# Mutating a nanobody against a Brochothrix MmcQ/YjbR protein

A proline near the start of a helix presents its rigid, nonpolar ring at the centre of a site on the MmcQ/YjbR family DNA-binding protein of Brochothrix thermosphacta. Here a nanobody directed at that site was mutated step by step. All structures and changes in binding were predicted by computation, and none was measured.

Target sequence: MVNAGELLKDIVSELPGAMIVHKDEWGADTFLVGGKIFAMNGTNKTGQTILTVKGLPSDNEELVELNTAISPGYYMNKTHWISILLEDESIGAPIIEKCLKQSYQLIYDKLTKKMKAEINEG

Starting nanobody: EVQLVESGGGLVQPGGSLTLSCAASGFTFRTYSMAWYRQAPGKKRELVAYIRISGGAFYMKSVKGRFTISRDNAKNSVYLQMNSLRAEDTAVYYCAADDLKTLQAYWGQGTLVTVSS

Structure prediction before any mutation:
Amino acid sequence: MVNAGELLKDIVSELPGAMIVHKDEWGADTFLVGGKIFAMNGTNKTGQTILTVKGLPSDNEELVELNTAISPGYYMNKTHWISILLEDESIGAPIIEKCLKQSYQLIYDKLTKKMKAEINEG
Amino acid sequence: EVQLVESGGGLVQPGGSLTLSCAASGFTFRTYSMAWYRQAPGKKRELVAYIRISGGAFYMKSVKGRFTISRDNAKNSVYLQMNSLRAEDTAVYYCAADDLKTLQAYWGQGTLVTVSS
Repeated sequence: MVNAGELLKDIVSELPGAMIVHKDEWGADTFLVGGKIFAMNGTNKTGQTILTVKGLPSDNEELVELNTAISPGYYMNKTHWISILLEDESIGAPIIEKCLKQSYQLIYDKLTKKMKAEINEG
Repeated sequence: EVQLVESGGGLVQPGGSLTLSCAASGFTFRTYSMAWYRQAPGKKRELVAYIRISGGAFYMKSVKGRFTISRDNAKNSVYLQMNSLRAEDTAVYYCAADDLKTLQAYWGQGTLVTVSS
């Protein structure tokens, strides 16, 4: 899929308090809510474009087993994170949106009440 | 067997309109997100728009305001209304269905849209 970056930016713009910060040491864009990473967009060792997102460990194990386009998280904890090949034909845009929103929600749900209030107030 | 059959492509002048249709079978349509992609000659396939299970739509900036995606769950169909067509919209248009449980996409064979004077 060409220009997955436009898709990712548009999805993130709809997520309260979400922001994108480039990390030079990883050559990747980090997606943050409440100062916590919920996704990373970069490349793997072979130069393929990936999106790394958080998920539940049991879901992650099943997805990696069933999908050749999905692997344990690159540069992240391999139990809690998966990496998705964004240019793979089996990976459609609704799939990317679901994975991003699910990761955002997992991180958001662990934020303090104060942080959640600050995000919702603006 | 999952089947997606696109129709409605053809030759149209710049500024014209077309409606693409995609008939789906072999799965529970209302539980899938549906999408339109396009591929111009010599280019990679690009997203055009998708419609969520809830009915909410997403559009790429290149088509926003000109194209409308819609779904009819009773007819197992998704549509793309294309208005104000431009030469750069010339492509083969593909319907896709996304299984959000298995994270698998299914594709139609495409319908050609040519925008030319």

Numbering is sequential along each chain and follows no antibody scheme. The target's proline, P94, lay against binder residues S33 in CDR1, Y50 in CDR2, and D98 and L100 in CDR3, while the framework met the target's N-terminus. Each mutant was made from the best design so far, the incumbent, and compared with it.

## A105N

The CDR3 mutation A105N brought a predicted loss. Alanine had made a backbone-to-backbone hydrogen bond with target S90. Asparagine rested against S90 and bonded to the backbone of E89 instead, apparently a poor exchange for the main-chain pairing.

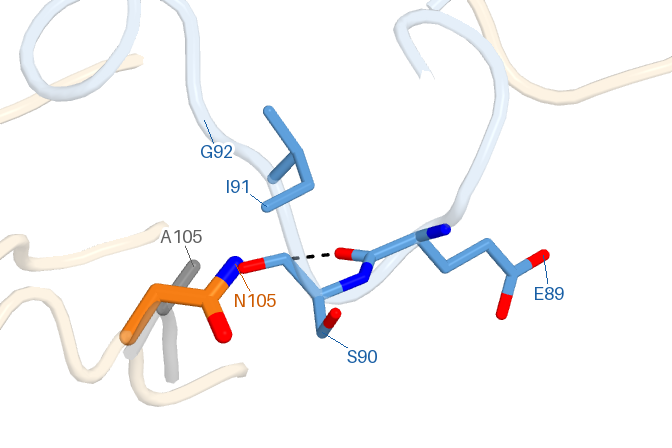
A105N is shown with the old side chain in gray, the new one in orange, and target E89, S90, I91 and G92 in blue. In every panel, a dashed line is a polar contact in that particular model; some don't hold up in repeat predictions, and the text doesn't count them.

## Q104P

A predicted loss followed Q104P, also in CDR3. Glutamine had only grazed the target, and proline made no lasting contact. The binder shifted, losing contacts with target P94, A93 and V2. Proline restricts backbone geometry and may have bent the loop unfavorably.

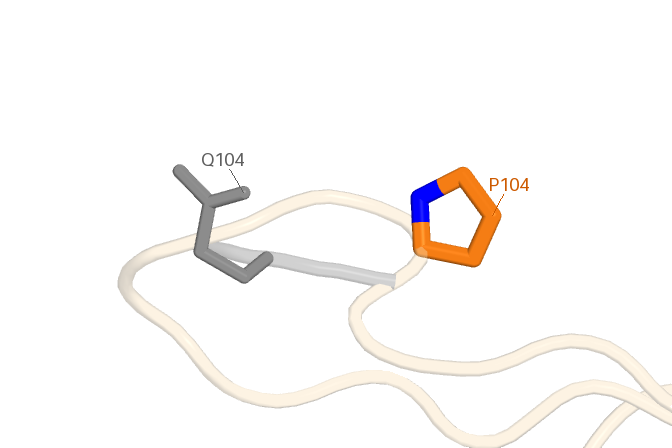
Q104P is shown with the old binder laid onto the new pose and no target residue close enough to draw.

## D98N

D98N in CDR3 gave a predicted gain and became the incumbent. Both side chains lay against target P94 and I95, so removing a charge beside these nonpolar residues probably made burial less costly. Binder L103 also gained contact with target C99 and a backbone hydrogen bond to N67.

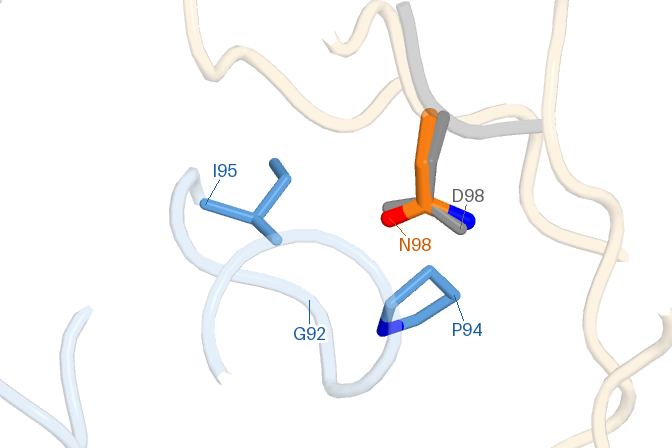
D98N is shown beside target G92, P94 and I95.

## L100V

L100V produced a large predicted loss. This CDR3 leucine had covered target P94, I95 and K98 and made a backbone hydrogen bond to K98. Valine kept only the packing against K98, suggesting that its shorter side chain could not reach the hydrophobic patch.

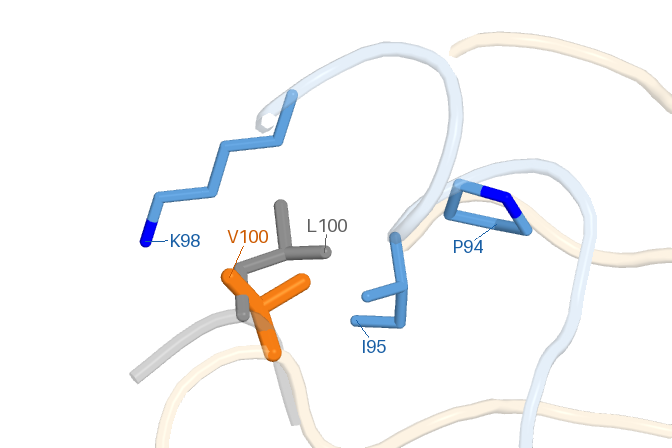
L100V is shown with target P94, I95 and K98.

## Y50R

In CDR2, Y50R caused a large predicted loss. Tyrosine had lain across target L7, A93, P94 and E97 and hydrogen-bonded to E97. The mutant could not be placed reliably on the target. Although arginine could in principle pair with E97, it probably made a poor substitute for an aromatic ring on this mostly nonpolar surface.

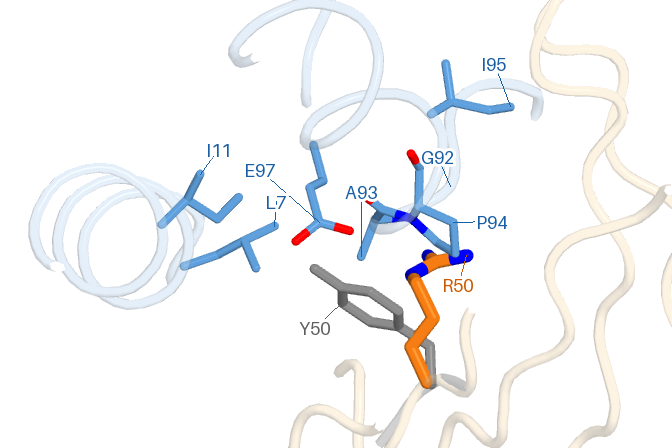
Y50R is laid onto the earlier design's pose, near target L7, A93, P94 and E97.

## T102I+Q104R

The CDR3 pair T102I+Q104R yielded a predicted gain, and both mutations were carried forward with D98N. Threonine had brushed target L63 and N67, whereas isoleucine settled against the hydrophobic L66. Position 104 stayed at the fringe of the interface, and binder R52 lost a salt bridge to target E14. This mutant alone could not show which mutation helped.

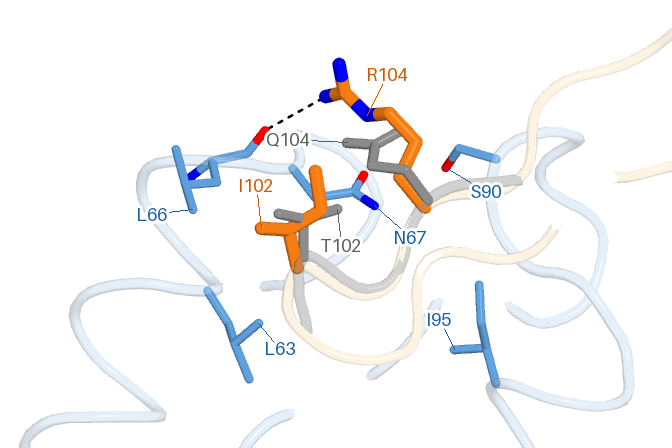
T102I+Q104R is shown with target L63, L66, N67, S90 and I95.

## R52Y+A105L

With R52Y+A105L, the predicted loss was large. R52 in CDR2 had formed a salt bridge with target E97, and A105 had paired with the backbone of target S90. No dependable arrangement of the complex emerged, so the effects of lost charge and added bulk could not be separated.

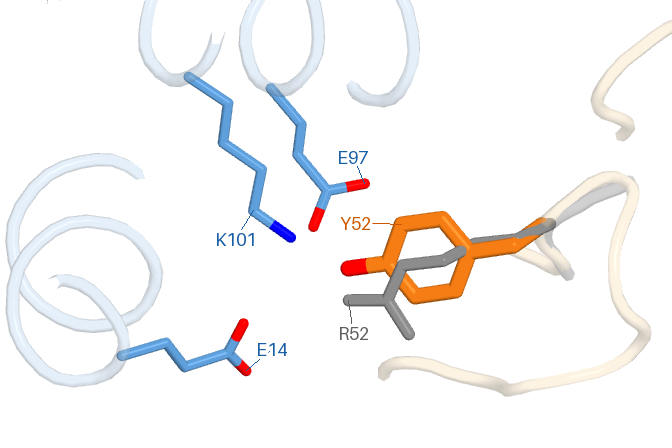
R52Y is laid onto the earlier design's pose, beside target E14, E97 and K101.

## I102R

I102R left predicted binding about the same, and the incumbent stayed. Arginine gave up the packing against target L66 and made a backbone hydrogen bond to N67, while binder L103 lost its own bond to that residue. A hydrophobic side chain thus seemed optional at 102.

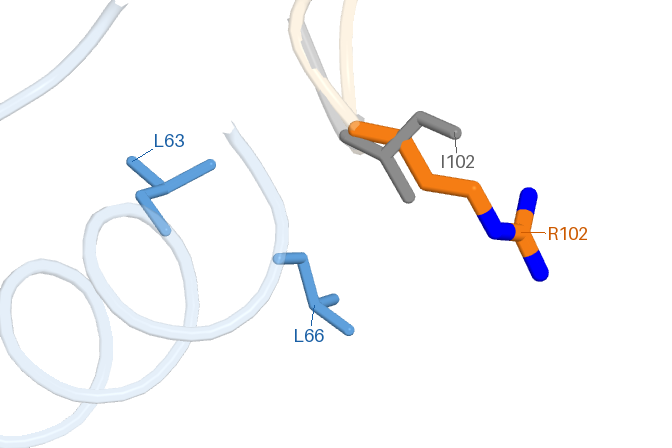
I102R is shown near target L63 and L66.

## R104Q

The reversion R104Q made no appreciable difference to predicted binding, so arginine was retained. Unlike the loosely engaged arginine, glutamine hydrogen-bonded to target N67, while binder I102 lost its contact with L66. Since this mutant still carried T102I, that mutation appeared sufficient for the earlier pair's gain.

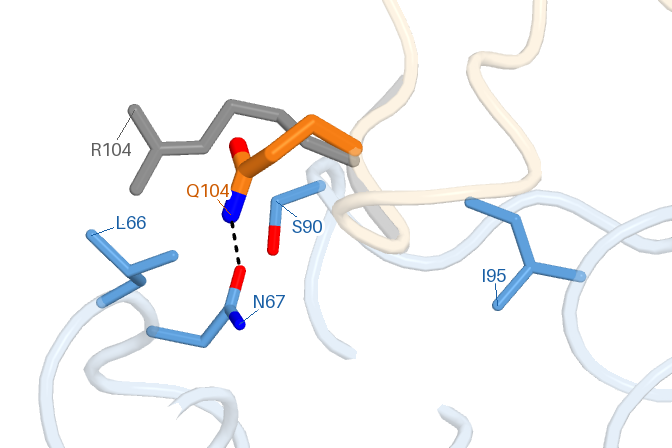
R104Q is shown with target L66, N67, S90 and I95.

## N98L+K101E

A large predicted loss came with N98L+K101E in CDR3. Asparagine had sat against target P94 and I95, while lysine had scarcely reached L63. The mutant had no trustworthy placement. Leucine may have fitted poorly, or glutamate may have been repelled by the acidic target, but neither was tested alone.

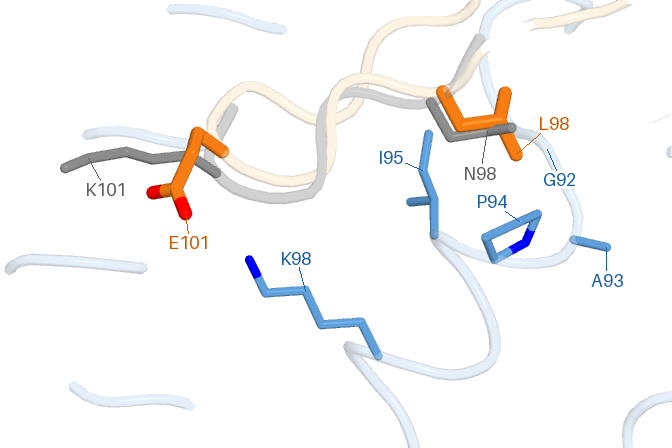
N98L+K101E is shown with target G92, A93, P94, I95 and K98.

## F58Q+A105Y

F58Q+A105Y led to a large predicted loss. In CDR2, phenylalanine had leaned on target L7 and D10, whereas glutamine only skimmed D10 and E14. Tyrosine at 105 spread over target E89, S90 and G92 but lacked alanine's backbone bond to S90. Either change could have been responsible.

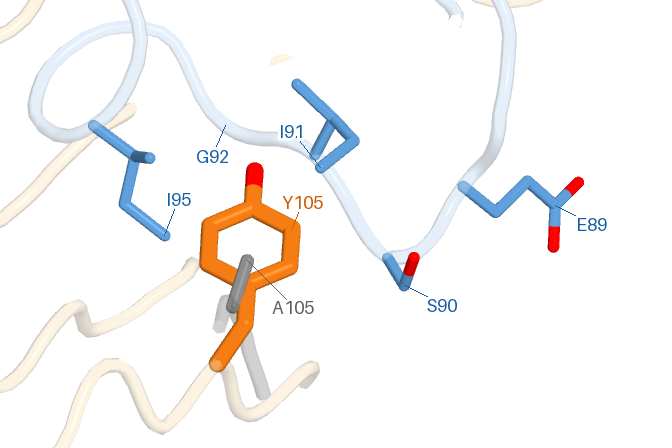
A105Y is shown beside target E89, S90, I91, G92 and I95.

## R52T

R52T resulted in a predicted loss. Arginine's salt bridge to target E97 gave way to a glancing contact. Threonine is short and neutral, and the missing charge pair probably outweighed any relief from repulsion by the nearby target K101.

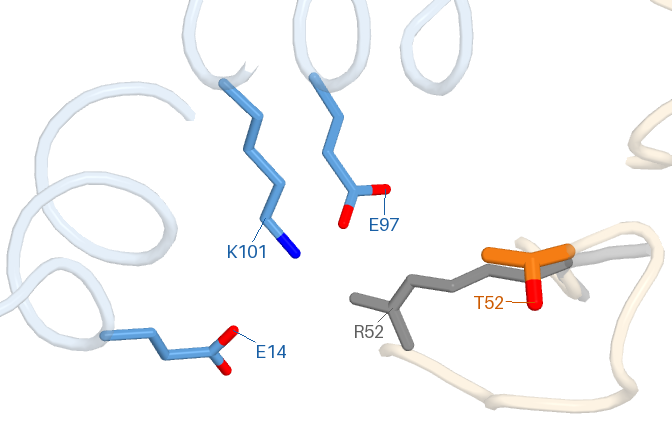
R52T is shown with target E14, E97 and K101.

## R104E

For R104E, the predicted loss was large. Both side chains made only marginal contact around target N67, S90 and I95. Binder I102 lost its packing against L66, but that had happened without penalty in R104Q, so the contacts did not explain the result. Longer-range repulsion from acidic target residues was one possibility.

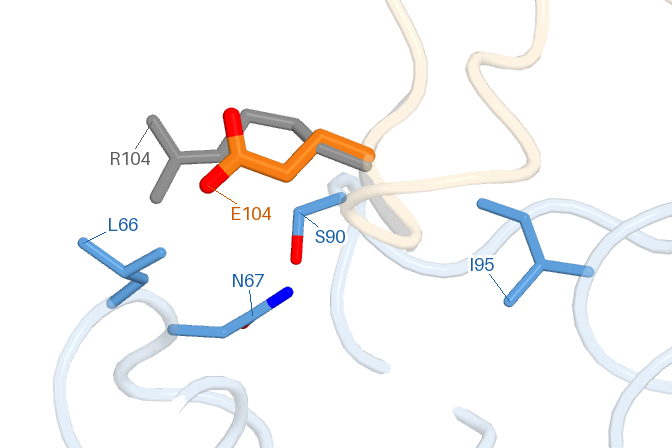
R104E is shown near target L66, N67, S90 and I95.

## Y50R+R104N

Y50R+R104N gave a large predicted loss. The mutations removed the ring that had met target A93, P94 and E97, along with a peripheral arginine, and left the binder's position uncertain. Y50R alone had behaved similarly, making it the likelier cause and leaving the effect of R104N unknown.

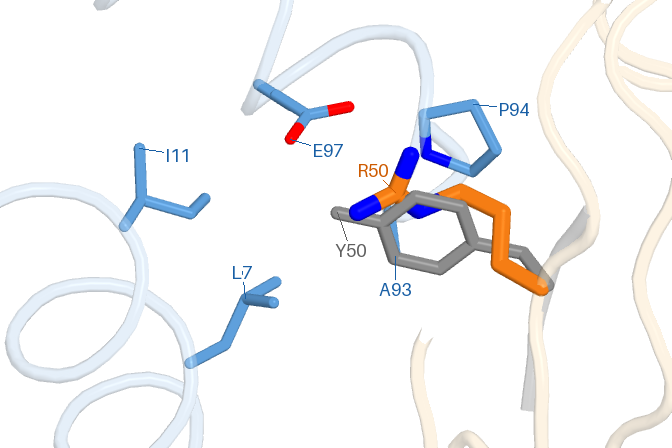
Y50R is laid onto the earlier design's pose, among target L7, I11, A93, P94 and E97.

## R52P

The outcome of R52P was a predicted loss. Proline made no persistent contact where arginine had paired with target E97, and new framework contacts with target N3 and L7 did not compensate. As with threonine, the missing salt bridge was the simplest explanation.

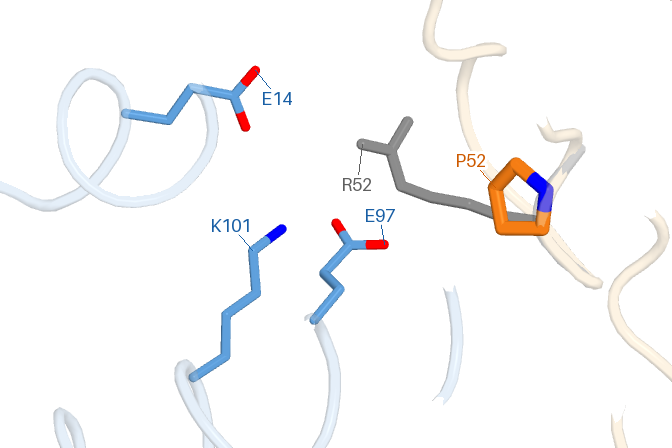
R52P is shown beside target E14, E97 and K101.

## F58R

F58R brought a predicted gain and joined the incumbent. Where phenylalanine had touched target L7 and D10, arginine lay along D10 and I11 and formed salt bridges with D10, E14 and E97. Its long, positively charged side chain apparently suited this acidic cluster despite the proximity of target K101. Binder L47 and Y50 took up the packing against L7.

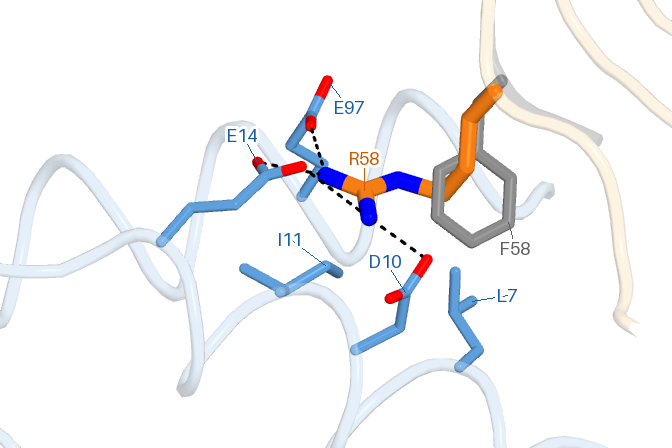
F58R is shown with target L7, D10, I11, E14 and E97.

## S33E

In CDR1, S33E left predicted binding essentially unchanged and was not kept. Glutamate rested against target P94 as serine had, and its charge found no partner.

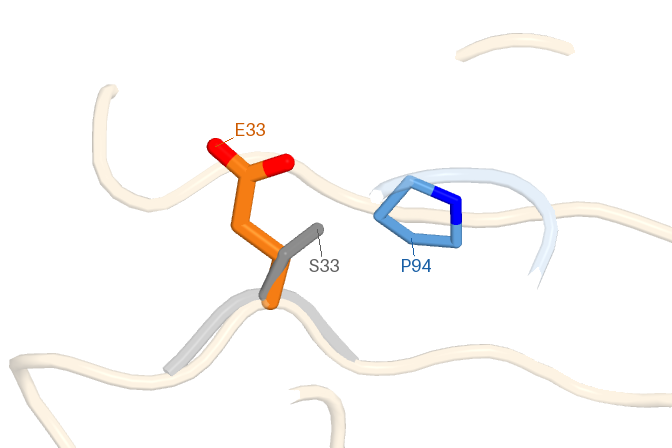
S33E is shown beside target P94.

## I53T

The CDR2 mutation I53T was predicted to be neutral, and the incumbent stood. Neither residue held a contact with the target, which probably explained the tolerance.

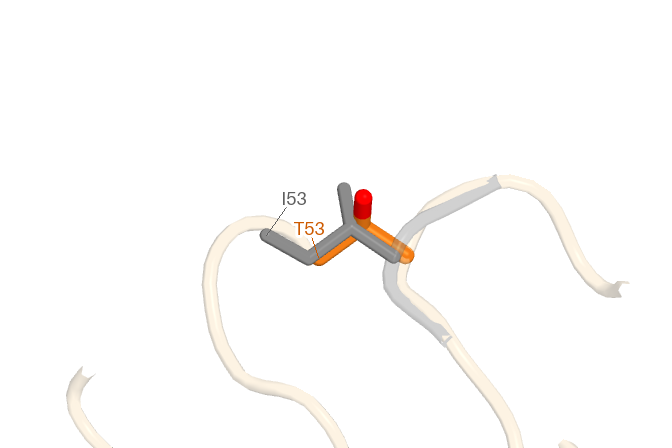
I53T is shown with no target residue close enough to draw.

## F58R+D98N+T102I+Q104R

The best design overall carried F58R+D98N+T102I+Q104R. It showed a large predicted gain over the starting nanobody, and its interface was modelled with confidence.

Final nanobody: EVQLVESGGGLVQPGGSLTLSCAASGFTFRTYSMAWYRQAPGKKRELVAYIRISGGARYMKSVKGRFTISRDNAKNSVYLQMNSLRAEDTAVYYCAANDLKILRAYWGQGTLVTVSS

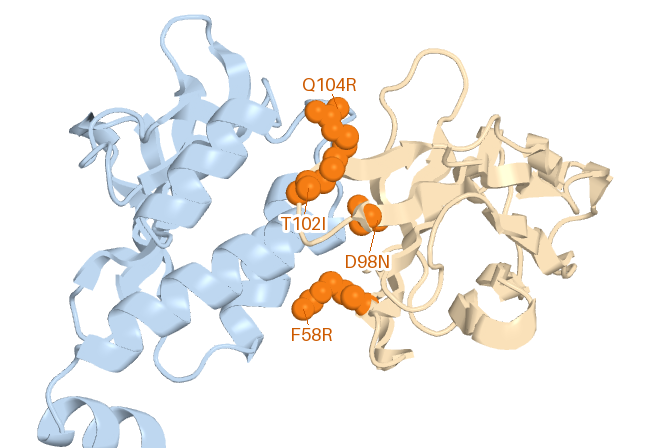
The whole final complex is shown with the target in pale blue, the binder in pale orange, and side chains that differ from the start as orange spheres.

## What this target wants from a binder

The predictions favored uncharged cover over target P94 and I95: an aromatic ring at binder position 50, asparagine over aspartate at 98, and the reach of leucine at 100. Binder L103 extended this packing to target L63, I70 and C99, while framework Y37, R45, L47 and M60 held the N-terminal region, although none of these was varied.

Beside that patch, target D10, E14 and E97 favored long, positive side chains, supplied by arginines at binder positions 52 and 58. At 105, alanine preserved a backbone pairing with target S90 that no mutant with a larger residue was seen to keep. Binder positions 33 and 53 tolerated the substitutions tried, 102 accepted isoleucine or arginine, and 104 accepted arginine or glutamine.

The predictions argued against shortening L100, exchanging Y50 for arginine, removing the charge at 52 or enlarging A105. They also disfavored proline and glutamate at 104, where even a residue with little direct contact could lower predicted binding.